The target is phosphoglycerate kinase.

Target sequence: MGLDMYAYATADTFDAEVDFIPKTAAEIAYWRKHPNLHGWMEKLYYAKGGHDIDFNCANVALTVEDLDRLEADIRAKALPFTEGFFFGESDGSEVEGDLAFIVAARAAIVEGKTVFYTAWW

Starting minibinder sequence: GVEDLYPEEKAELEREQEENFIMYMERYHVKLAYLLGQLKEEGASPAEAAARVAEFRRDMQLDYEEGMRIHLRLFVERKLAEQ

Modelled complex:
């Protein structure tokens, strides 16, 4: 139980950056209970017009521009403080894993794939 | 700690704890149903299924206890900062 967080790469193409349903996906990152990253993704999801009220089992695509901004926020320790009963706490130990995700995500985009984030809690 | 909260703050805490328990039970049932569906598709024996469900229950209990502890700490910290 609790917040499970995933990033995937897919060769599928979509007409939207939110709420799409991929047919195939390869996991490129996993986090557990990193709420401040989840909160950053939630803001992105709603900024792109996402409609899921809970942002639970919903997909949001990340473009290169999104990754640039996310990387800057990670390095500046500027991920938004986020809480939820099942979310645990972000304690700063996650930065190395967050940056490893950025590297993997950029590589997937260079390969012509769509990178997306989703969570289940 | 909690003894430092005003009566209305204690009441608010109790309402949030009840809401968290209700949400926990809803998530518990959703995740259990998912696990049982997976076990059925895997053809798990009754013994294997029982072991997997027992593990799931232990994990859910630990997550609930963690959530209760974190929520209480953050709630108290926030209220005392507002005083």
């Amino acid at each position: 139980m609790g917040l499970d967080m995933y990033a995937y790469a897919t060769a599928d193409t979509f007409d939207a950056e939110v709420d799409f349903i991929p047919k195939t996906a390869a996991e490129i990152a996993y986090w557990r209970k990193h709420p401040n990253l989840h909160g950053w993704m939630e803001k992105l999801y709603y900024a792109k017009g996402g409609h899921d009220i809970d942002f639970n089992c919903a997909n949001v695509a990340l473009t290169v521009e999104d990754l640039d901004r996310l990387e800057a926020d990670i390095r500046a320790k500027a991920l938004p403080f986020t809480e939820g009963f099942f979310f645990g706490e972000s304690d700063g130990s996650e930065v190395e894993g967050d940056l490893a995700f950025i590297v993997a995500a950029r590589a997937a985009i260079v390969e012509g794939k769509t990178v997306f984030y989703t969570a289940w809690w | 700690g909690v003894e430092d909260l005003y009566p209305e703050e204690k009441a608010e805490l109790e309402r949030e704890q009840e809401e968290n328990f209700i949400m926990y039970m809803e998530r518990y049932h959703v995740k259990l149903a998912y696990l049982l569906g997976q076990l059925k598709e895997e053809g798990a024996s009754p013994a294997e299924a029982a072991a997997r469900v027992a593990e799931f229950r232990r994990d859910m209990q630990l997550d609930y206890e963690e959530g209760m502890r974190i929520h209480l700490r953050l709630f108290v910290e926030r209220k005392l900062a507002e005083q």

All structures and binding effects here are model predictions, so experiments might show something different.

The first edit, D63V in the binder's second helix, is predicted to strongly disfavor binding. In the starting design, D63 forms salt bridges with target R32 and K33, and it rests against target M1 while hydrogen bonding to that residue's backbone. The valine variant cannot be placed reliably on the target. A valine side chain offers neither charge nor hydrogen bonds, which probably explains the loss. The starting design remains the incumbent, the best design so far.

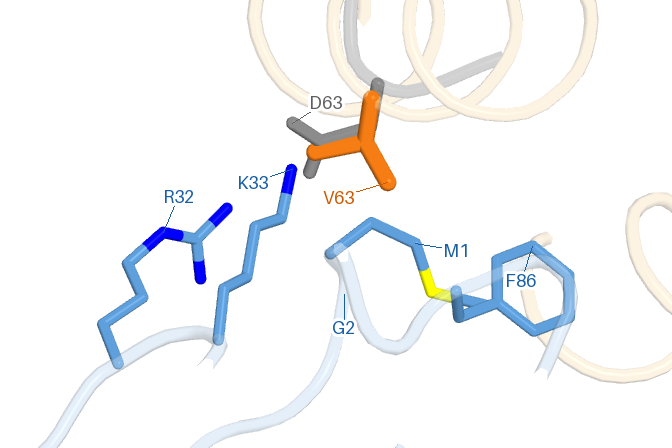
D63V laid onto the earlier pose, with the old side chain in gray, the new one in orange and target residues, including M1, R32 and K33, in blue. Throughout, dashed lines are the polar contacts of just the one model drawn; the discussion ignores those that don't recur across predictions.

K31I, in the first helix, weakens predicted binding. Binder K31 lies against target M1, W120 and W121, whereas isoleucine reaches only M1. Binder Y34 also loses its contact with target W120. The shorter, branched side chain seems less able to engage the tryptophans, despite being more hydrophobic.

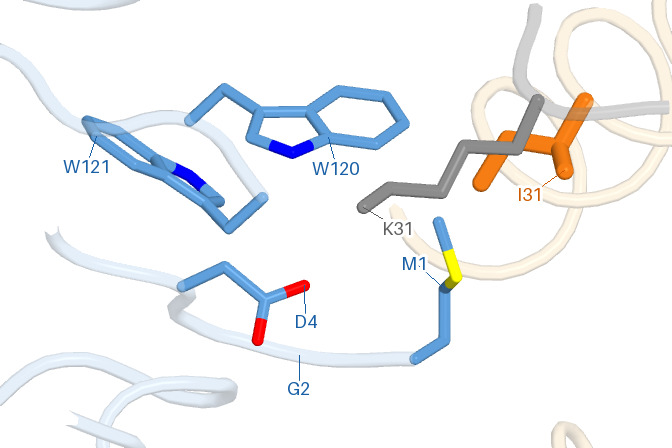
K31I beside target M1, W120 and W121.

The K31S/I70M variant falls far below the incumbent in modelled binding, and its position on the target is uncertain. Serine is probably too short to replace lysine against target M1 and the tryptophans, while methionine changes the shape that binder I70 presents to target G88 and E89. Either edit, or both, could be responsible.

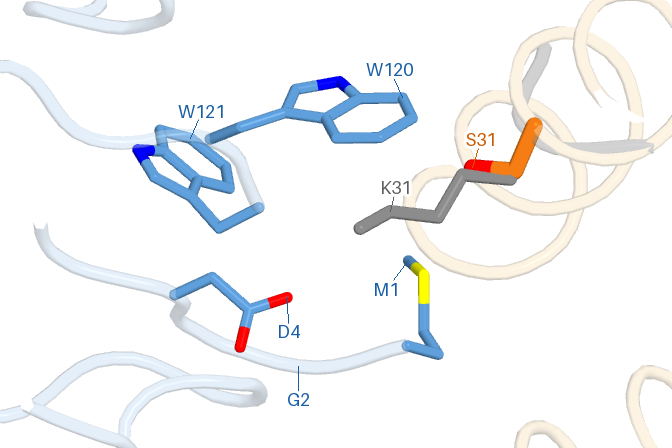
K31S laid onto the earlier pose, near target M1, W120 and W121.

Against the incumbent, Y64M/I70L loses on predicted affinity. Binder residue 64 still touches target F85, and residue 70 still touches target G88 and E89, so the contacts do not explain the decline. Removing an aromatic ring or moving a side-chain branch may loosen the fit even when the partners stay the same.

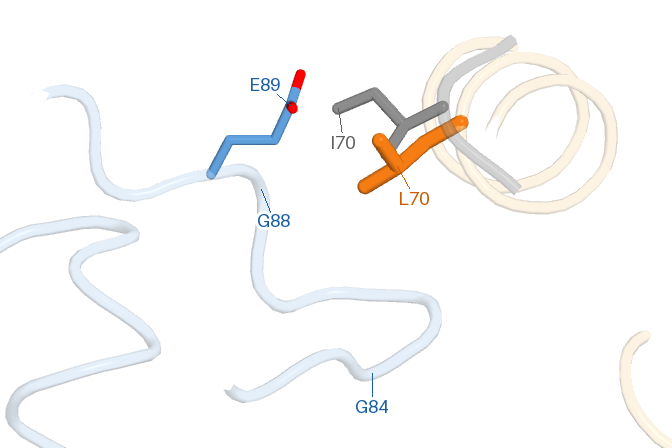
I70L beside target G84, G88 and E89.

The computed consequence of M23F/D63L is greatly weakened binding. No dependable complex emerges. Leucine is close to aspartate in size but cannot form its salt bridges with target R32 and K33, echoing D63V. Phenylalanine might also crowd target F85 and F86, which binder M23 touches, but its effect cannot be separated here.

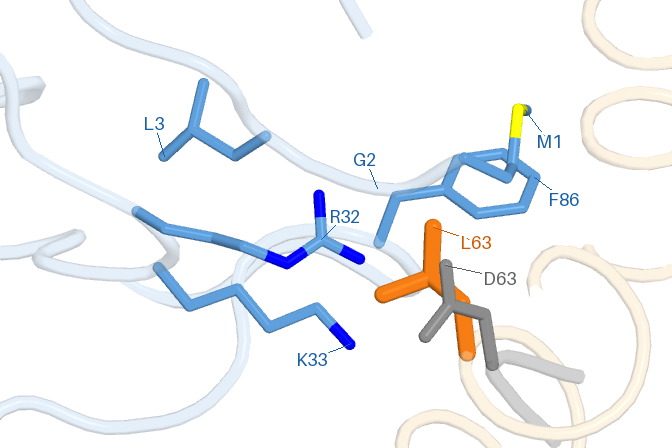
D63L laid onto the earlier pose, near target M1, R32 and K33.

With K31H/Q38E, predicted target engagement improves. Binder H31 keeps the contacts with target M1 and W120, although it gives up W121, and binder D63 no longer nestles against target M1. Binder residue 38 has no steady partner as either glutamine or glutamate. The histidine ring may suit the neighboring tryptophan, or the shift in overall charge may help, but the contacts do not settle which edit matters. Both are carried forward in the new incumbent.

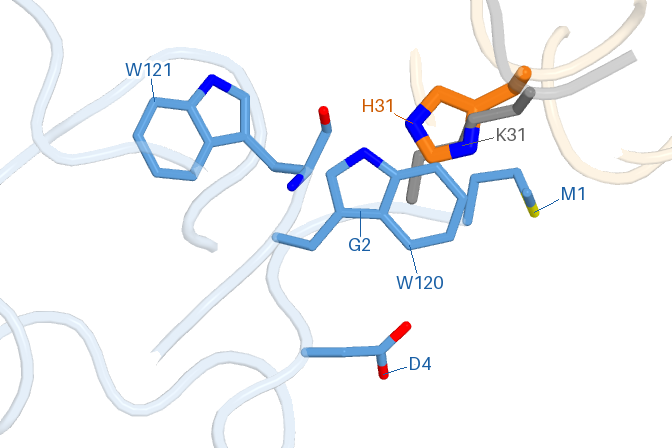
K31H beside target M1, W120 and W121.

L74R, in the second helix, is predicted to favor binding. Leucine lies against target F81 and E83, presenting a hydrocarbon to an acidic residue. Arginine keeps the F81 contact, extends along target E89 and forms salt bridges with both E83 and E89. Its long stem and charged tip appear well matched to a patch that is part aromatic and part acidic. The edit joins the incumbent.

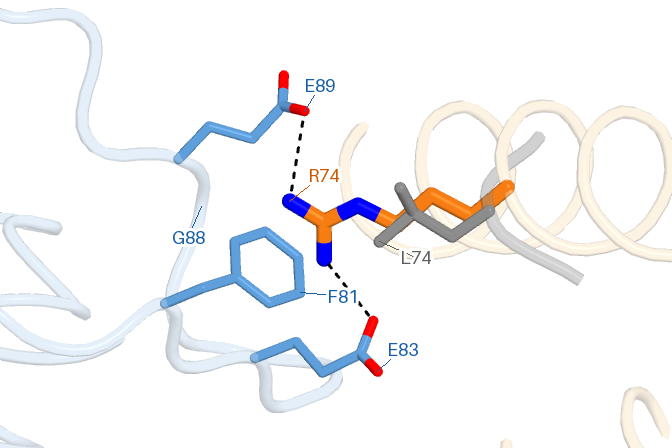
L74R beside target F81, E83 and E89.

G67S has essentially no effect on computed binding. Glycine only grazes target F85, whereas serine sits against it and hydrogen bonds to its backbone. Binder H71 also gains contact with F85, and binder D63 gains a hydrogen bond to the backbone of target M1. However, binder Y24 and M68 lose touch with target F86 and F85, respectively, and binder R78 loses its salt bridge to target E83. The gains and losses may cancel, and the incumbent is unchanged.

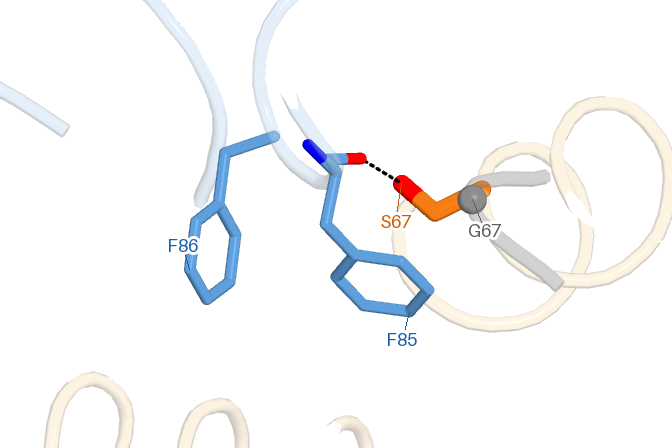
G67S beside target F85 and F86.

The R27L/D63T variant badly underperforms the incumbent in predicted binding and has no well-defined placement. Binder R27 normally touches target M1 and F86 and hydrogen bonds to the backbone of target W121, a bond that a leucine side chain cannot make. Threonine is polar but lacks the charge that pairs binder D63 with target R32 and K33. Both losses plausibly contribute.

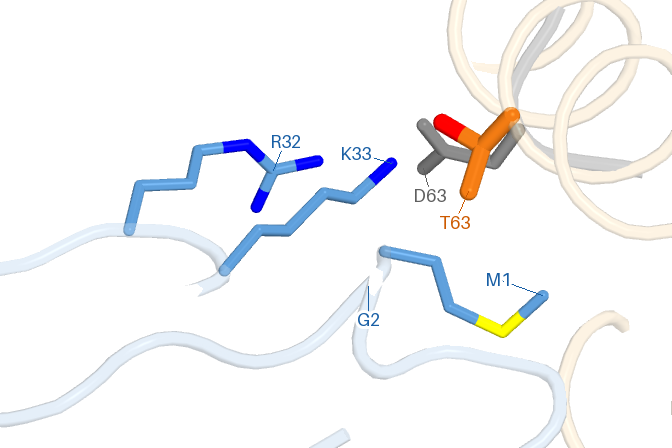
D63T laid onto the earlier pose, near target M1, R32 and K33.

Against the incumbent, M60L/E66L loses heavily on modelled affinity. Binder L60 touches target M1, as methionine does. Binder L66 stays next to target K33, but a nonpolar contact replaces the glutamate's salt bridge. The missing charge pair is the more visible explanation, though a poorer fit at position 60 cannot be excluded.

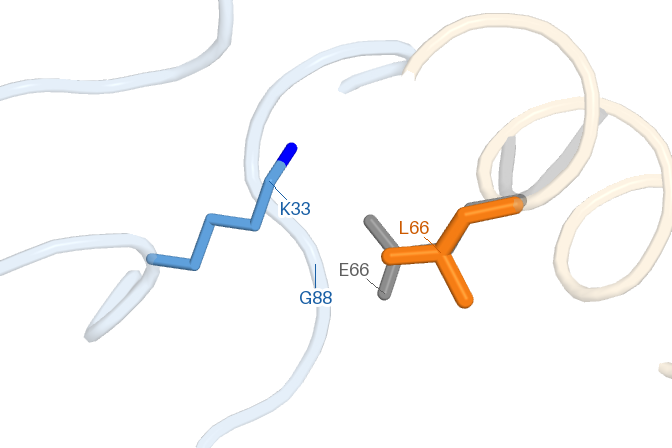
E66L beside target K33 and G88.

The predicted consequence of Y24L is preserved binding. Tyrosine contacts target F86, and leucine keeps that contact while also reaching target M1. The aromatic ring and hydroxyl therefore seem dispensable, but the added contact brings no clear advantage, and the incumbent stays as it is.

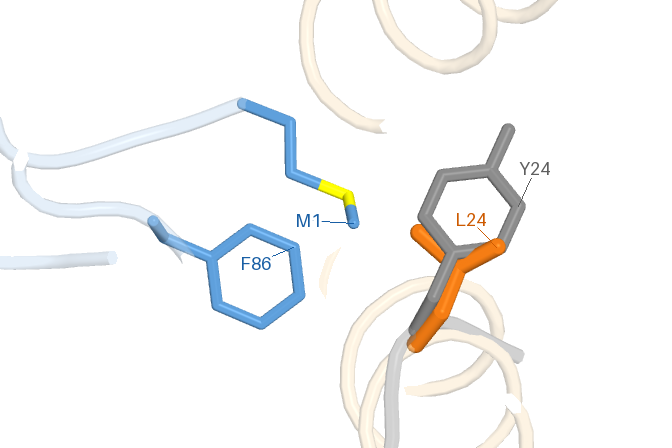
Y24L beside target M1 and F86.

With Y24L/G67S, computed target engagement improves over the incumbent. Binder L24 now touches target M1 instead of F86, and S67 again meets target F85 and hydrogen bonds to its backbone. Around target M1, binder Y28 gains a contact and D63 a hydrogen bond to the backbone. At target F85, binder H71 comes into contact as M68 drops away.

Each edit is about neutral alone, so the benefit belongs to the pair. Perhaps the smaller residue at 24 lets the helices settle around M1 in a way that accommodates the serine's bond. Both edits are carried forward, showing why neutral edits can be worth combining.

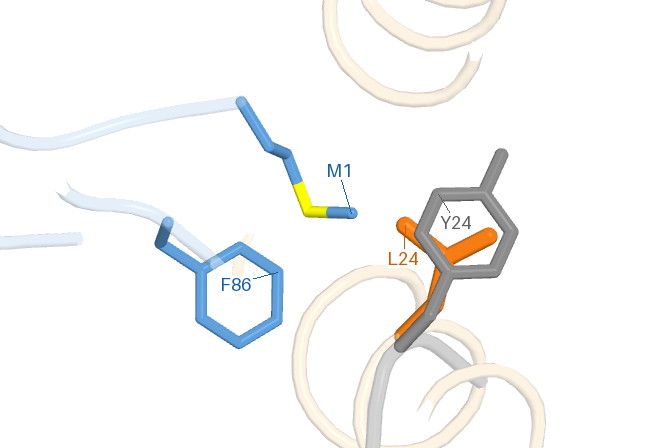
Y24L in the Y24L/G67S variant, beside target M1 and F86.

D63P/R74F is predicted to strongly disfavor binding, and the variant has no trustworthy bound arrangement. Proline removes the charge facing target R32 and K33 and is likely to distort the binder's second helix. Phenylalanine could in principle meet target F81, but it cannot replace arginine's salt bridges with target E83 and E89. The share of each edit is unknown.

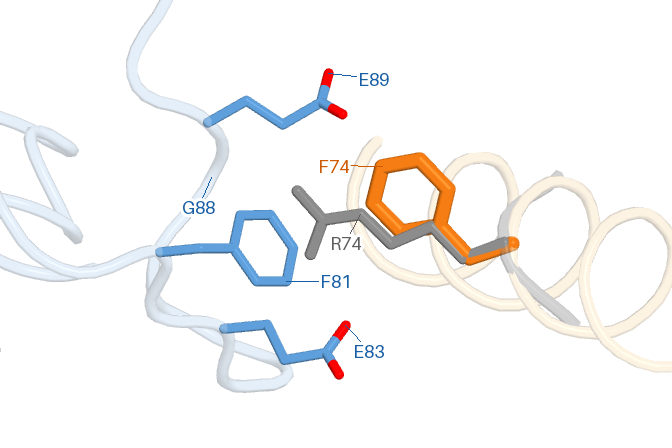
R74F laid onto the earlier pose, near target F81, E83 and E89.

L24I/M60F weakens modelled binding. Binder residue 24 shifts from target M1 to F85 and F86, while F60 maintains contact with M1. Binder R27 and Y28 both lose M1, and binder Y64 loses target F85. The different branching at 24 or the bulkier ring at 60 may disturb the cluster around the target's methionine, so that the cost falls on unedited neighbors.

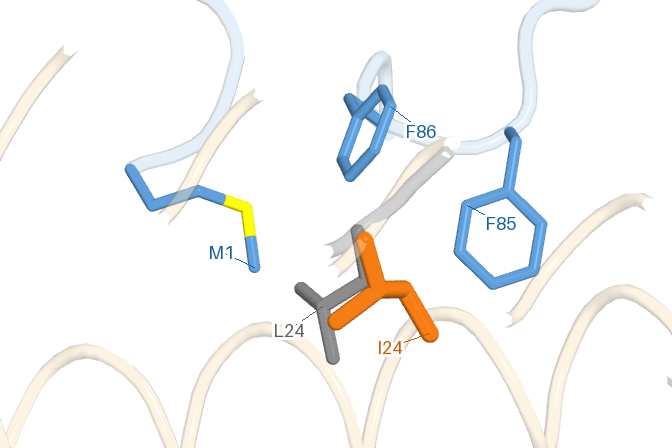
L24I beside target M1, F85 and F86.

The N20I/H31I variant trails far behind the incumbent in predicted binding, and how it would sit on the target is unresolved. In the incumbent, binder N20 touches target F85, while H31 by now contacts target M1, W120 and W121 and hydrogen bonds to the W121 backbone. An isoleucine side chain cannot supply that bond. The result agrees with K31I, although N20I may add to the damage.

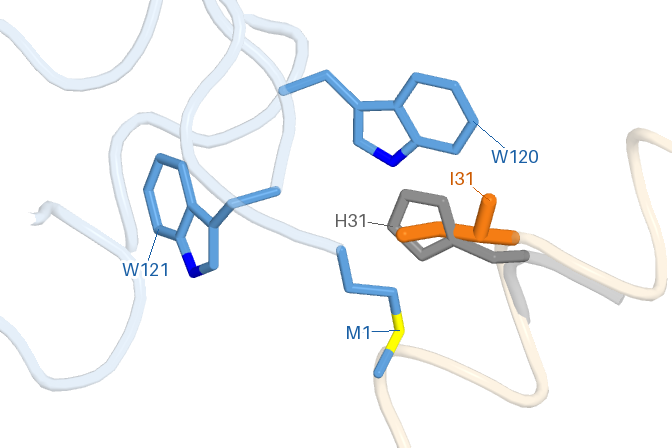
H31I laid onto the earlier pose, near target M1, W120 and W121.

Against the incumbent, E66N/R73Y loses by a wide margin on computed affinity, with no reliable complex to inspect. Binder E66 pairs with target K33, and binder R73 with target E89. Both replacements are polar but uncharged, which suggests that polarity cannot stand in for charge at one or both sites.

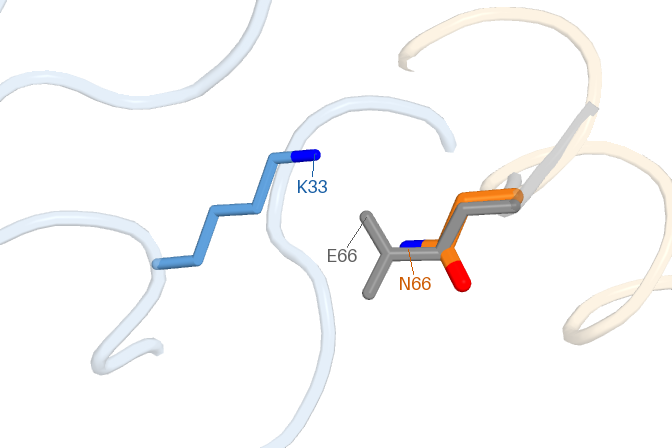
E66N laid onto the earlier pose, near target K33.

The best design overall is the last incumbent, Y24L/K31H/Q38E/G67S/L74R. It is predicted to bind far better than the starting design, and its interface is modelled with confidence.

Final sequence: GVEDLYPEEKAELEREQEENFIMLMERYHVHLAYLLGELKEEGASPAEAAARVAEFRRDMQLDYEESMRIHLRRFVERKLAEQ

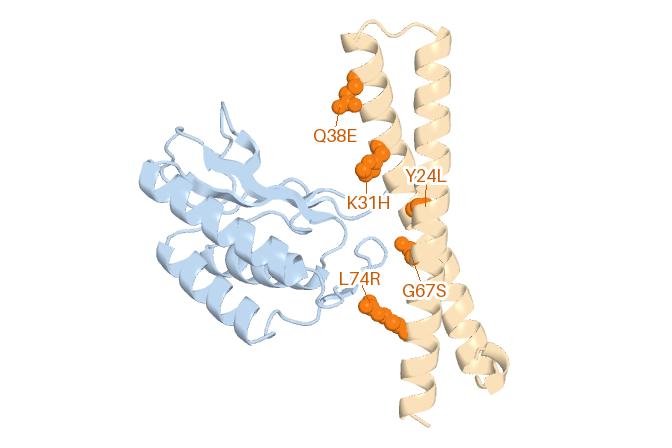
The whole final complex, with the target in pale blue, the binder in pale orange and the side chains that differ from the start as orange spheres.

The predictions favor a binder whose second helix complements the target's charges. Acidic side chains at binder 63 and 66 face the basic patch of target R32 and K33, while arginines at binder 73 and 74 face the acidic patch of target E83 and E89. The evidence is most direct for D63 and R74, where single edits isolate the effect.

They also favor a close fit around target M1, F85, F86, W120 and W121. Binder L24, R27, Y28 and M60 gather around M1, binder N20, M23, Y64 and H71 meet F85, and binder H31 and Y34 engage the tryptophans. Nearby, binder I70 covers target G88 and E89. Within this packing, the preferred design uses polar residues that hydrogen bond to the target's backbone: arginine at 27, histidine at 31 and serine at 67, the last paying off when paired with leucine at 24. Binder E38 has no demonstrated role of its own.

The predictions argue against neutralizing the salt-bridging positions, especially binder 63, and against isoleucine at binder 31. Even conservative-looking swaps, as in Y64M/I70L and L24I/M60F, lower predicted affinity, so the fit of a side chain appears to matter more here than hydrophobicity alone.